# Side-chain swaps in a nanobody against a Streptomyces acyl carrier protein

The target, an acyl carrier protein from Streptomyces: MASDREELLTQLTEFVQERLLSEPDPQGLAPDTPLLEWGILTSMNTAQLLTYIRDELGTNIPPTELTGTNFQNLDSITDLVLTLR

The starting nanobody: QVQLQESGGGLVQSGGSLRLSCAASRNILSFNAMGWYRQAPGNQRELVASISRGGSTYYVDSVKGRFTISRDIAENTVYLQMNSLNPEDTAVYYCKGIEQRGDKAVSYWGKGTQVTVSS

The site combines helical residues of the target, including Leu20, Gln27, Gly28 and Trp38, with loop residues such as Leu21, Ser22, Asp25, Gly39 and Ile40. Binder residues from all three CDRs and the framework surround the target's Trp38. The binder's Lys96, Ser107 and Trp109 make polar contacts with the target's Asp25, while the CDR3 backbone pairs with the target's Leu20 and Ser22.

All structures and binding effects here are computed, and none is measured. Numbering runs sequentially along each chain and follows no antibody scheme. Every swap is made in the binder, and each round is compared with the parent, the best design up to that point.

## Round 1: S52N + A105I

With S52N + A105I, predicted binding is improved. In CDR3, Ile105 keeps alanine's backbone hydrogen bonds to the target's Leu20 and Ser22 and its contact with Ile40, and also reaches Leu21. A larger nonpolar side chain plausibly suits this hydrophobic patch. Asn52 in CDR2, like the serine, only grazes the target's Glu37. The binder's Asn32 and Lys104 gain hydrogen bonds to the target backbone, while its Ser50 loses one to Trp38. The round cannot divide the credit, and both swaps enter the parent.

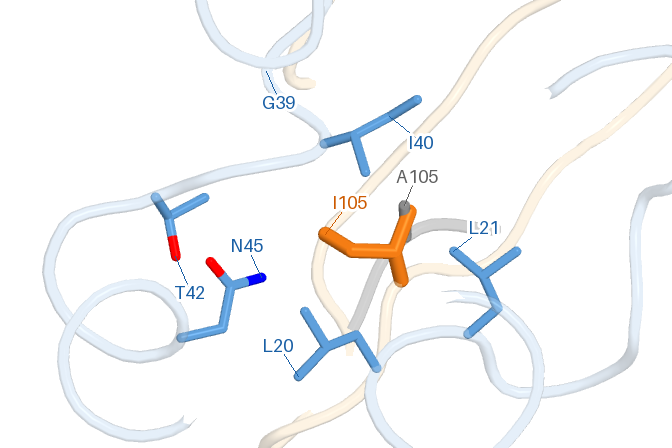
A105I near the target's Leu20, Leu21 and Ile40, with the old side chain gray, the new one orange and target residues blue. Each close-up shows one of several predicted models, with close polar atoms joined by dashes; only those that persist from model to model count as bonds in the text.

## Round 2: G54S + I98T

G54S + I98T is strongly favored by the calculation. Ile98 in CDR3 lies against the target's Trp38, Gly39 and Ile40. Threonine keeps only the Trp38 contact but adds a hydrogen bond to that residue's backbone, as its hydroxyl allows. Position 54 in CDR2 has no lasting target contact either way, so Thr98 is the likelier cause. Both swaps are carried forward.

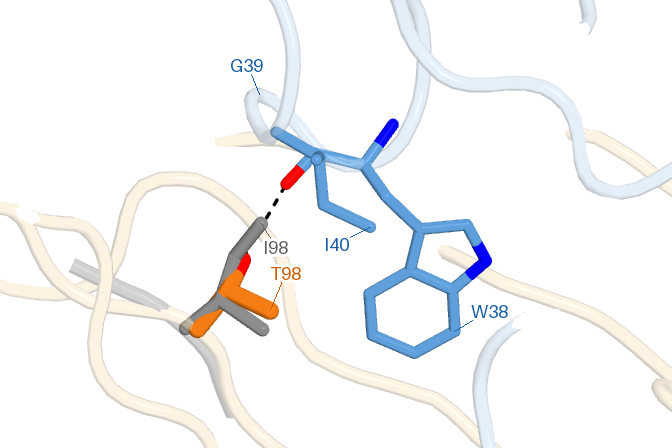
I98T beside the target's Trp38, Gly39 and Ile40.

## Round 3: E99M

E99M leaves predicted binding essentially unchanged. Neither glutamate nor methionine at this CDR3 position engages the target consistently, which may be why removing a charge matters so little. The parent keeps Glu99.

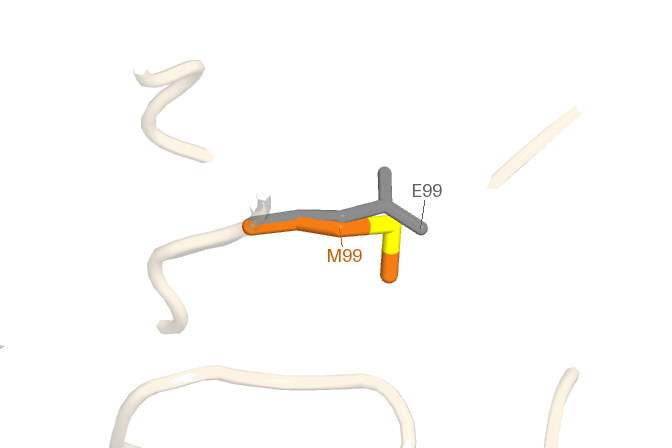
E99M, with no target residue near enough to draw.

## Round 4: G35R + T98V

For G35R + T98V, the predicted effect is strongly negative, and the complex cannot be modelled reliably. Gly35 in CDR1 sits at the edge of the target's Trp38, where a long, charged arginine may not fit. Valine also lacks the hydroxyl of Thr98. Either could contribute, and neither is kept.

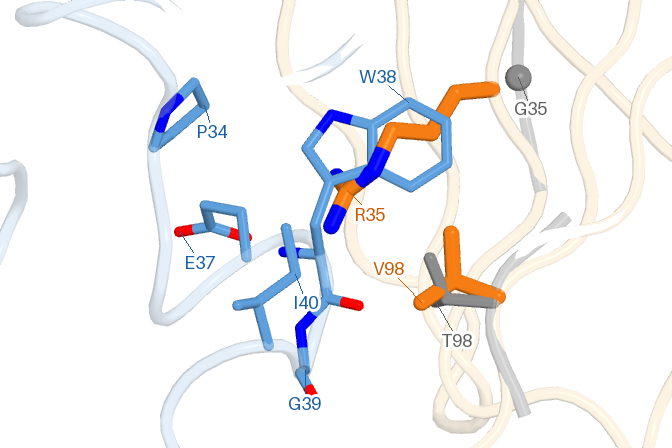
G35R + T98V laid onto the parent's pose, near the target's Glu37, Trp38 and Gly39.

## Round 5: T98V + K104V

Predicted affinity decreases with T98V + K104V. Val98 has threonine's shape and still touches the target's Trp38, but the hydrogen bond is gone. Val104 retains contact with the target's Leu21 and Ser22 while giving up lysine's hydrogen bond to the Arg19 backbone. Both polar losses may count, and the parent stands. Because Val98 permits a modelled complex here, Arg35 is the stronger suspect in round 4.

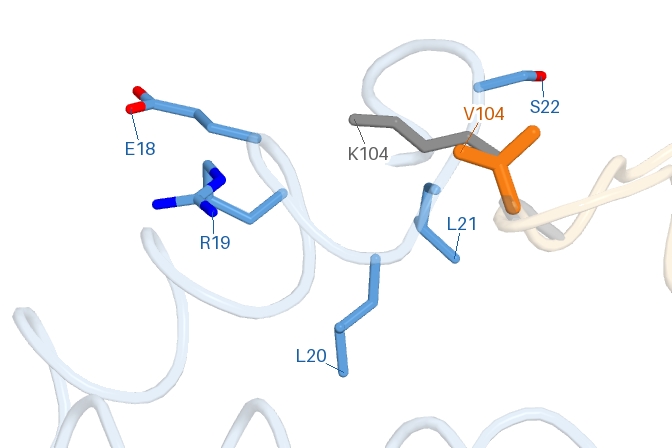
K104V beside the target's Arg19, Leu21 and Ser22.

## Round 6: G35W + Q100D

G35W + Q100D is expected to hurt badly, and no dependable binding geometry emerges. A bulky residue again replaces Gly35, suggesting that there is little room beside the target's Trp38. However, Asp100 also puts a negative charge where the CDR3 glutamine brushes the target's Thr42. Both swaps are dropped.

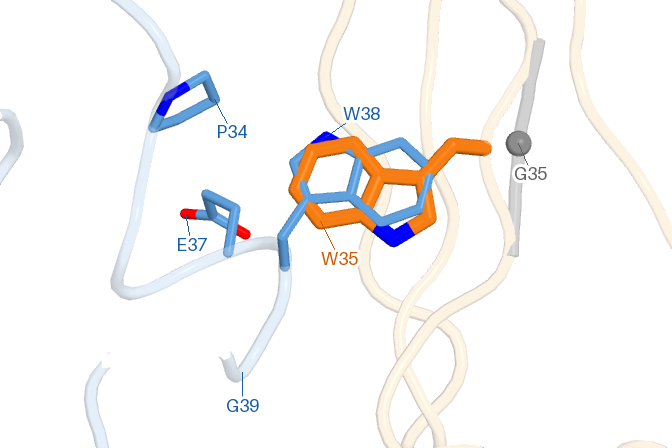
G35W laid onto the parent's pose, near the target's Pro34, Glu37 and Trp38.

## Round 7: N32L + N52D

Predicted binding is greatly reduced by N32L + N52D. Leu32 in CDR1 still rests against the target's Gly39 but cannot make asparagine's hydrogen bond to its backbone. Asp52 brings a negative charge near the target's Glu37, which may be repulsive even at a glancing contact. The parent retains both asparagines.

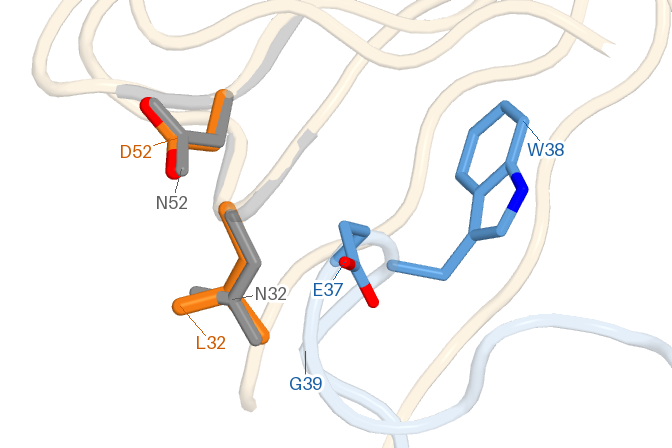
N32L + N52D near the target's Glu37, Trp38 and Gly39.

## Round 8: F31L

F31L has a positive predicted effect. Neither residue at this CDR1 position makes a sustained contact with the target, so the contacts do not explain the gain. An influence on the loop carrying the binder's Asn32 is conceivable. Leu31 joins the parent.

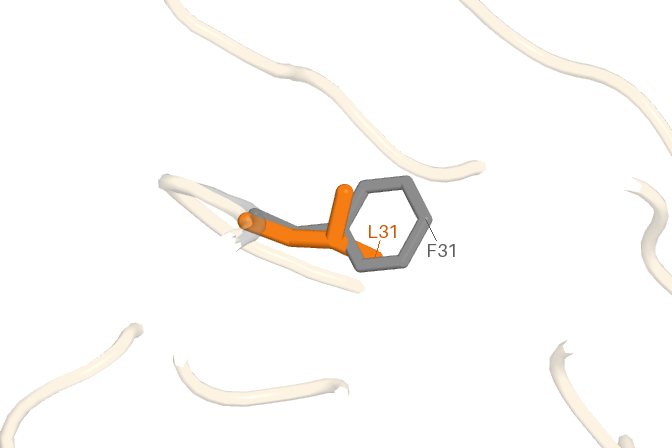
F31L, with no target residue within drawing range.

## Round 9: I105A

The reversion I105A is disfavored by the calculation. The backbone hydrogen bonds survive, but alanine no longer reaches the target's Leu21. The binder's Asn32 and Lys104 also lose their hydrogen bonds, and new ones from its Asp103 to the target's Asn45 and Gln48 apparently do not compensate. This single swap shows that isoleucine contributes in its own right, and Ile105 stays.

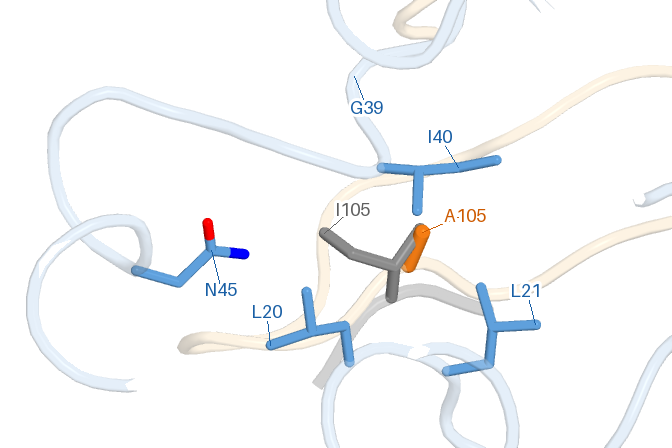
I105A near the target's Leu20, Leu21 and Ile40.

## Round 10: S50R + V106H

Predicted affinity decreases sharply with S50R + V106H. Arg50 in CDR2 keeps serine's contact with the target's Trp38 and hydrogen-bonds to the Gly28 backbone. His106 in CDR3 meets the target's Ser22 more fully than valine does. The binder shifts, however, and its framework Tyr37 loses hold of Gly28 and Trp38, bonding to Asp25 instead. The larger side chains seem to gain contacts by displacing existing ones. Neither is kept.

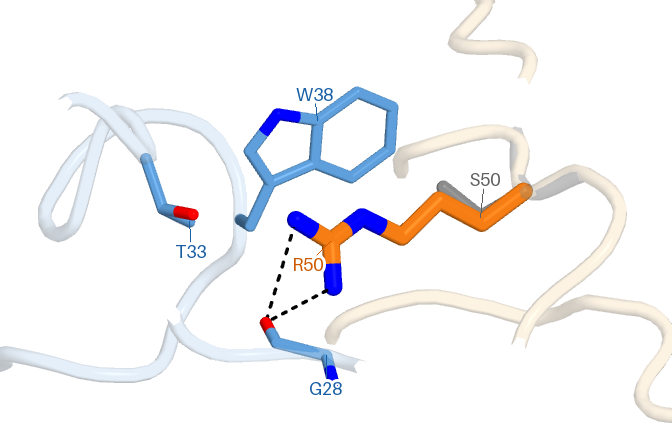
S50R near the target's Gly28, Thr33 and Trp38, with the old binder laid onto the new pose.

## Round 11: I105D

I105D is strongly disfavored by the calculation and leaves the binder's placement uncertain. It puts a carboxylate where isoleucine meets the target's Leu21 and Ile40. Burying a charge against nonpolar side chains is costly, which probably explains the result. The parent is unchanged.

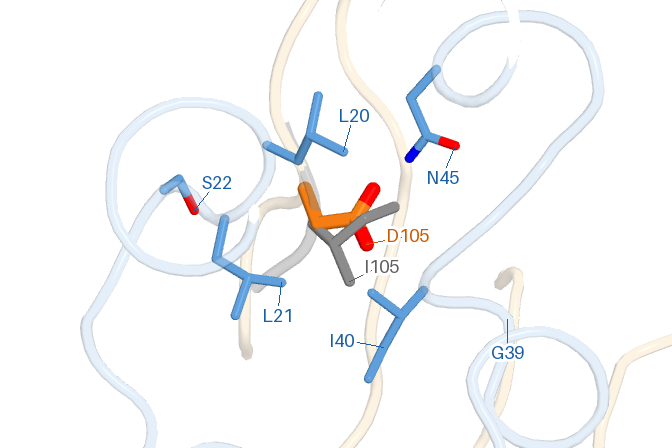
I105D beside the target's Leu20, Leu21 and Ile40.

## Round 12: N32Q + K96N

The predicted effect of N32Q + K96N is severely negative, with no trustworthy model of the complex. In the parent, Lys96 of CDR3 forms a salt bridge with the target's Asp25, hydrogen-bonds to the Gly28 backbone and lies against Trp38. Asparagine lacks both its charge and its reach. Gln32 keeps an amide, but its extra carbon may misalign the bond to the target's Gly39. Both swaps are discarded.

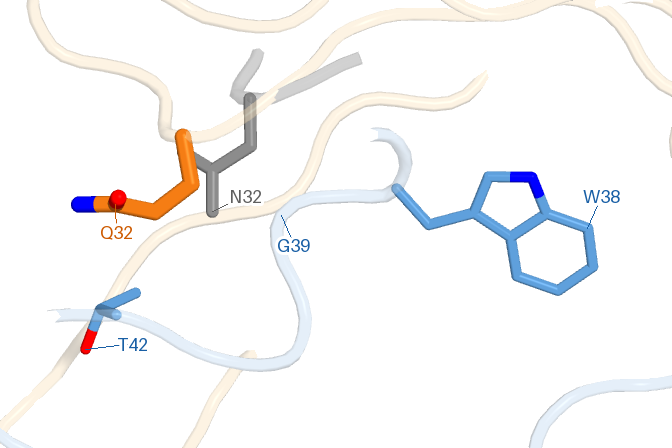
N32Q near the target's Trp38, Gly39 and Thr42.

## Round 13: G97S + I105D

G97S + I105D greatly reduces predicted binding, again without a reliable pose. Asp105 does the same alone, so little can be learned about serine at position 97, where the CDR3 glycine skims the target's Trp38. Ser97 provides no rescue, and the parent stands.

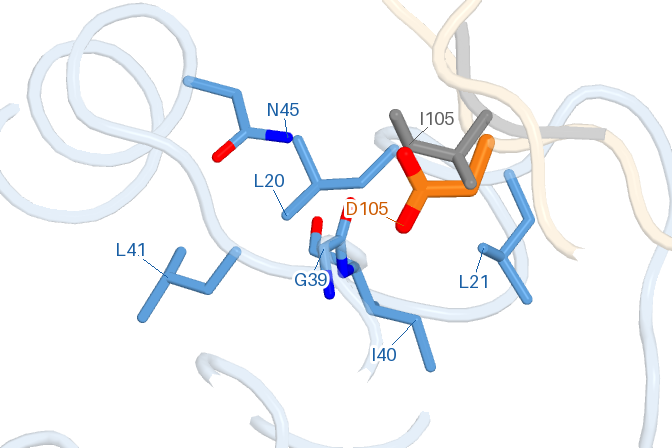
I105D laid onto the parent's pose, near the target's Leu20, Leu21 and Ile40.

## Round 14: Q100R + D103N

With Q100R + D103N, predicted affinity decreases steeply. Both CDR3 positions go from marginal contacts to hydrogen bonds, Arg100 with the target's Gly39 backbone and Asn103 with its Gln48. Meanwhile the binder's Asn32 loses Gly39 altogether, and its Lys104 loses the bond to Arg19. Arginine may be competing with Asn32 for the same partner. Neither swap is adopted.

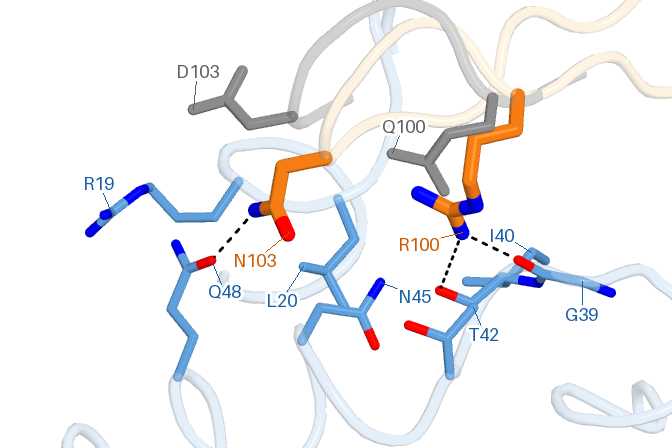
Q100R + D103N near the target's Gly39, Thr42 and Gln48.

## Round 15: T98I

The reversion T98I is expected to hurt substantially. Isoleucine touches the target's Trp38 and Gly39 but forfeits the hydrogen bond to the Trp38 backbone. With Ser54 still present, this isolates the value of Thr98, which is retained. The valine variants agree with the inference that a hydroxyl serves better here than extra nonpolar surface.

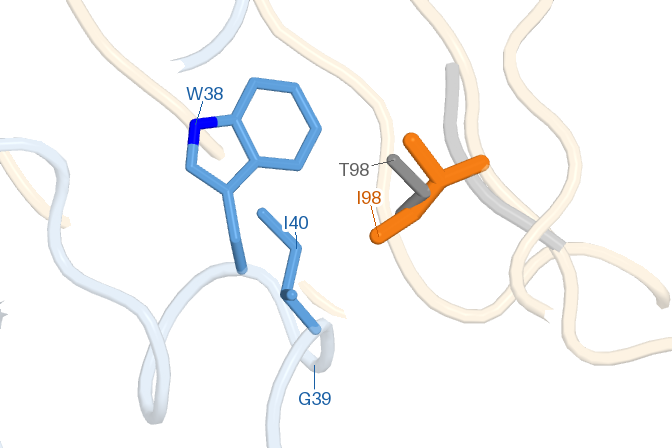
T98I beside the target's Trp38, Gly39 and Ile40.

## Round 16: Y58F + I105L

Y58F + I105L has a large negative predicted effect. Without its hydroxyl, the CDR2 ring at position 58 keeps contact with the target's Pro34 but loses Glu37. Leu105 preserves isoleucine's contacts and extends to the target's Gly39, which the binder's Asn32 now releases. Leucine's different branching may crowd that spot, though the two swaps cannot be separated. The parent keeps Tyr58 and Ile105.

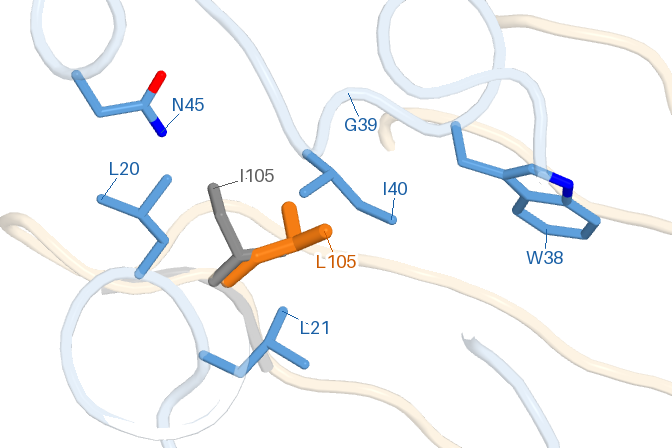
I105L near the target's Leu21, Gly39 and Ile40.

## Round 17: Y58F + I105G

Predicted binding is much reduced with Y58F + I105G. Gly105 maintains the backbone pairing with the target's Leu20 and Ser22 but has no side chain to cover Leu21 and Ile40. Phe58 again loses the target's Glu37. Y58F could account for part of the loss in both rounds, and neither swap goes forward.

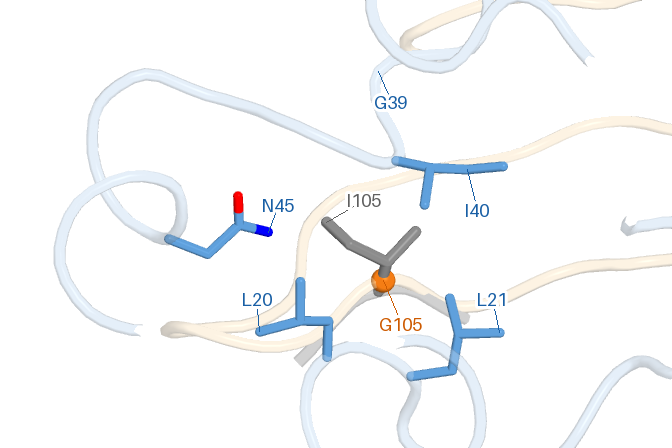
I105G near the target's Leu20, Leu21 and Ile40.

## Round 18: G97Y + V106T

G97Y + V106T is heavily disfavored by the calculation. Tyr97, despite its size, touches the target's Trp38 as lightly as glycine does. Thr106 turns valine's faint contact with the target's Ser22 into a hydrogen bond, while the binder's Lys104 loses its bond to Arg19. These small changes do not readily explain so large a loss, although replacing glycine may strain CDR3. The parent is retained.

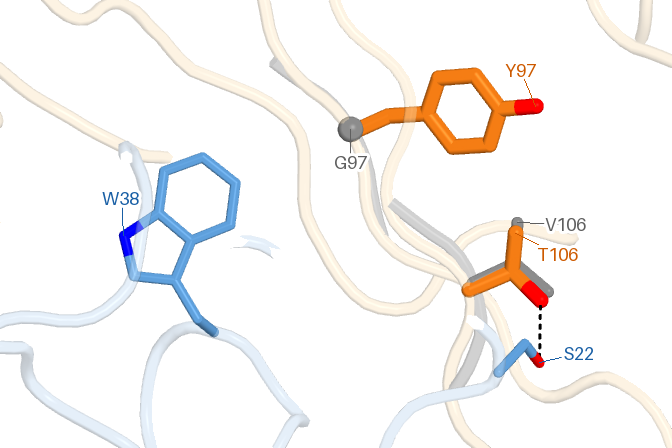
G97Y + V106T near the target's Ser22 and Trp38.

## What the predictions favor

The best design comes from round 8 and carries F31L + S52N + G54S + I98T + A105I. Its modelled interface is confident, and its predicted binding is greatly improved over the start.

Its sequence: QVQLQESGGGLVQSGGSLRLSCAASRNILSLNAMGWYRQAPGNQRELVASINRSGSTYYVDSVKGRFTISRDIAENTVYLQMNSLNPEDTAVYYCKGTEQRGDKIVSYWGKGTQVTVSS

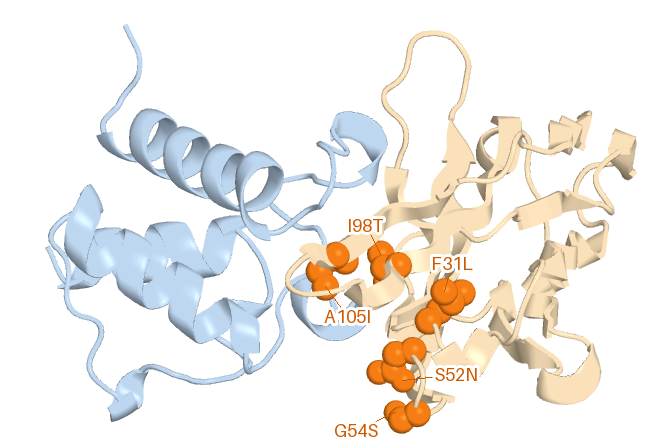
The final complex, with the target pale blue, the binder pale orange and the side chains that differ from the start as orange spheres.

The predictions favor a binder that encloses the target's Trp38, here with Ala33, Tyr37, Leu47, Ser50, Lys96 and Thr98. The target's Asp25 is met by the positive charge of Lys96 and by hydrogen bonds from Ser107 and Trp109, although none of these three is tested alone.

The clearest preferences are a small hydroxyl-bearing threonine at binder position 98, for the target's Trp38 backbone, and a branched, nonpolar isoleucine at 105, for its Leu21 and Ile40. Leu31 is also favored, for reasons the contacts leave open. Paired swaps suggest keeping the binder's Asn32 and Lys104 for the target backbone at Gly39 and Arg19, and its Tyr58 for Pro34 and Glu37.

The calculations argue against aspartate or alanine at binder position 105, a purely nonpolar residue at 98 and, less certainly, bulky replacements for Gly35, Ser50 or Gly97. They also warn against judging a swap by its new hydrogen bonds alone, since variants that gain them while losing established ones can be predicted to bind much more weakly.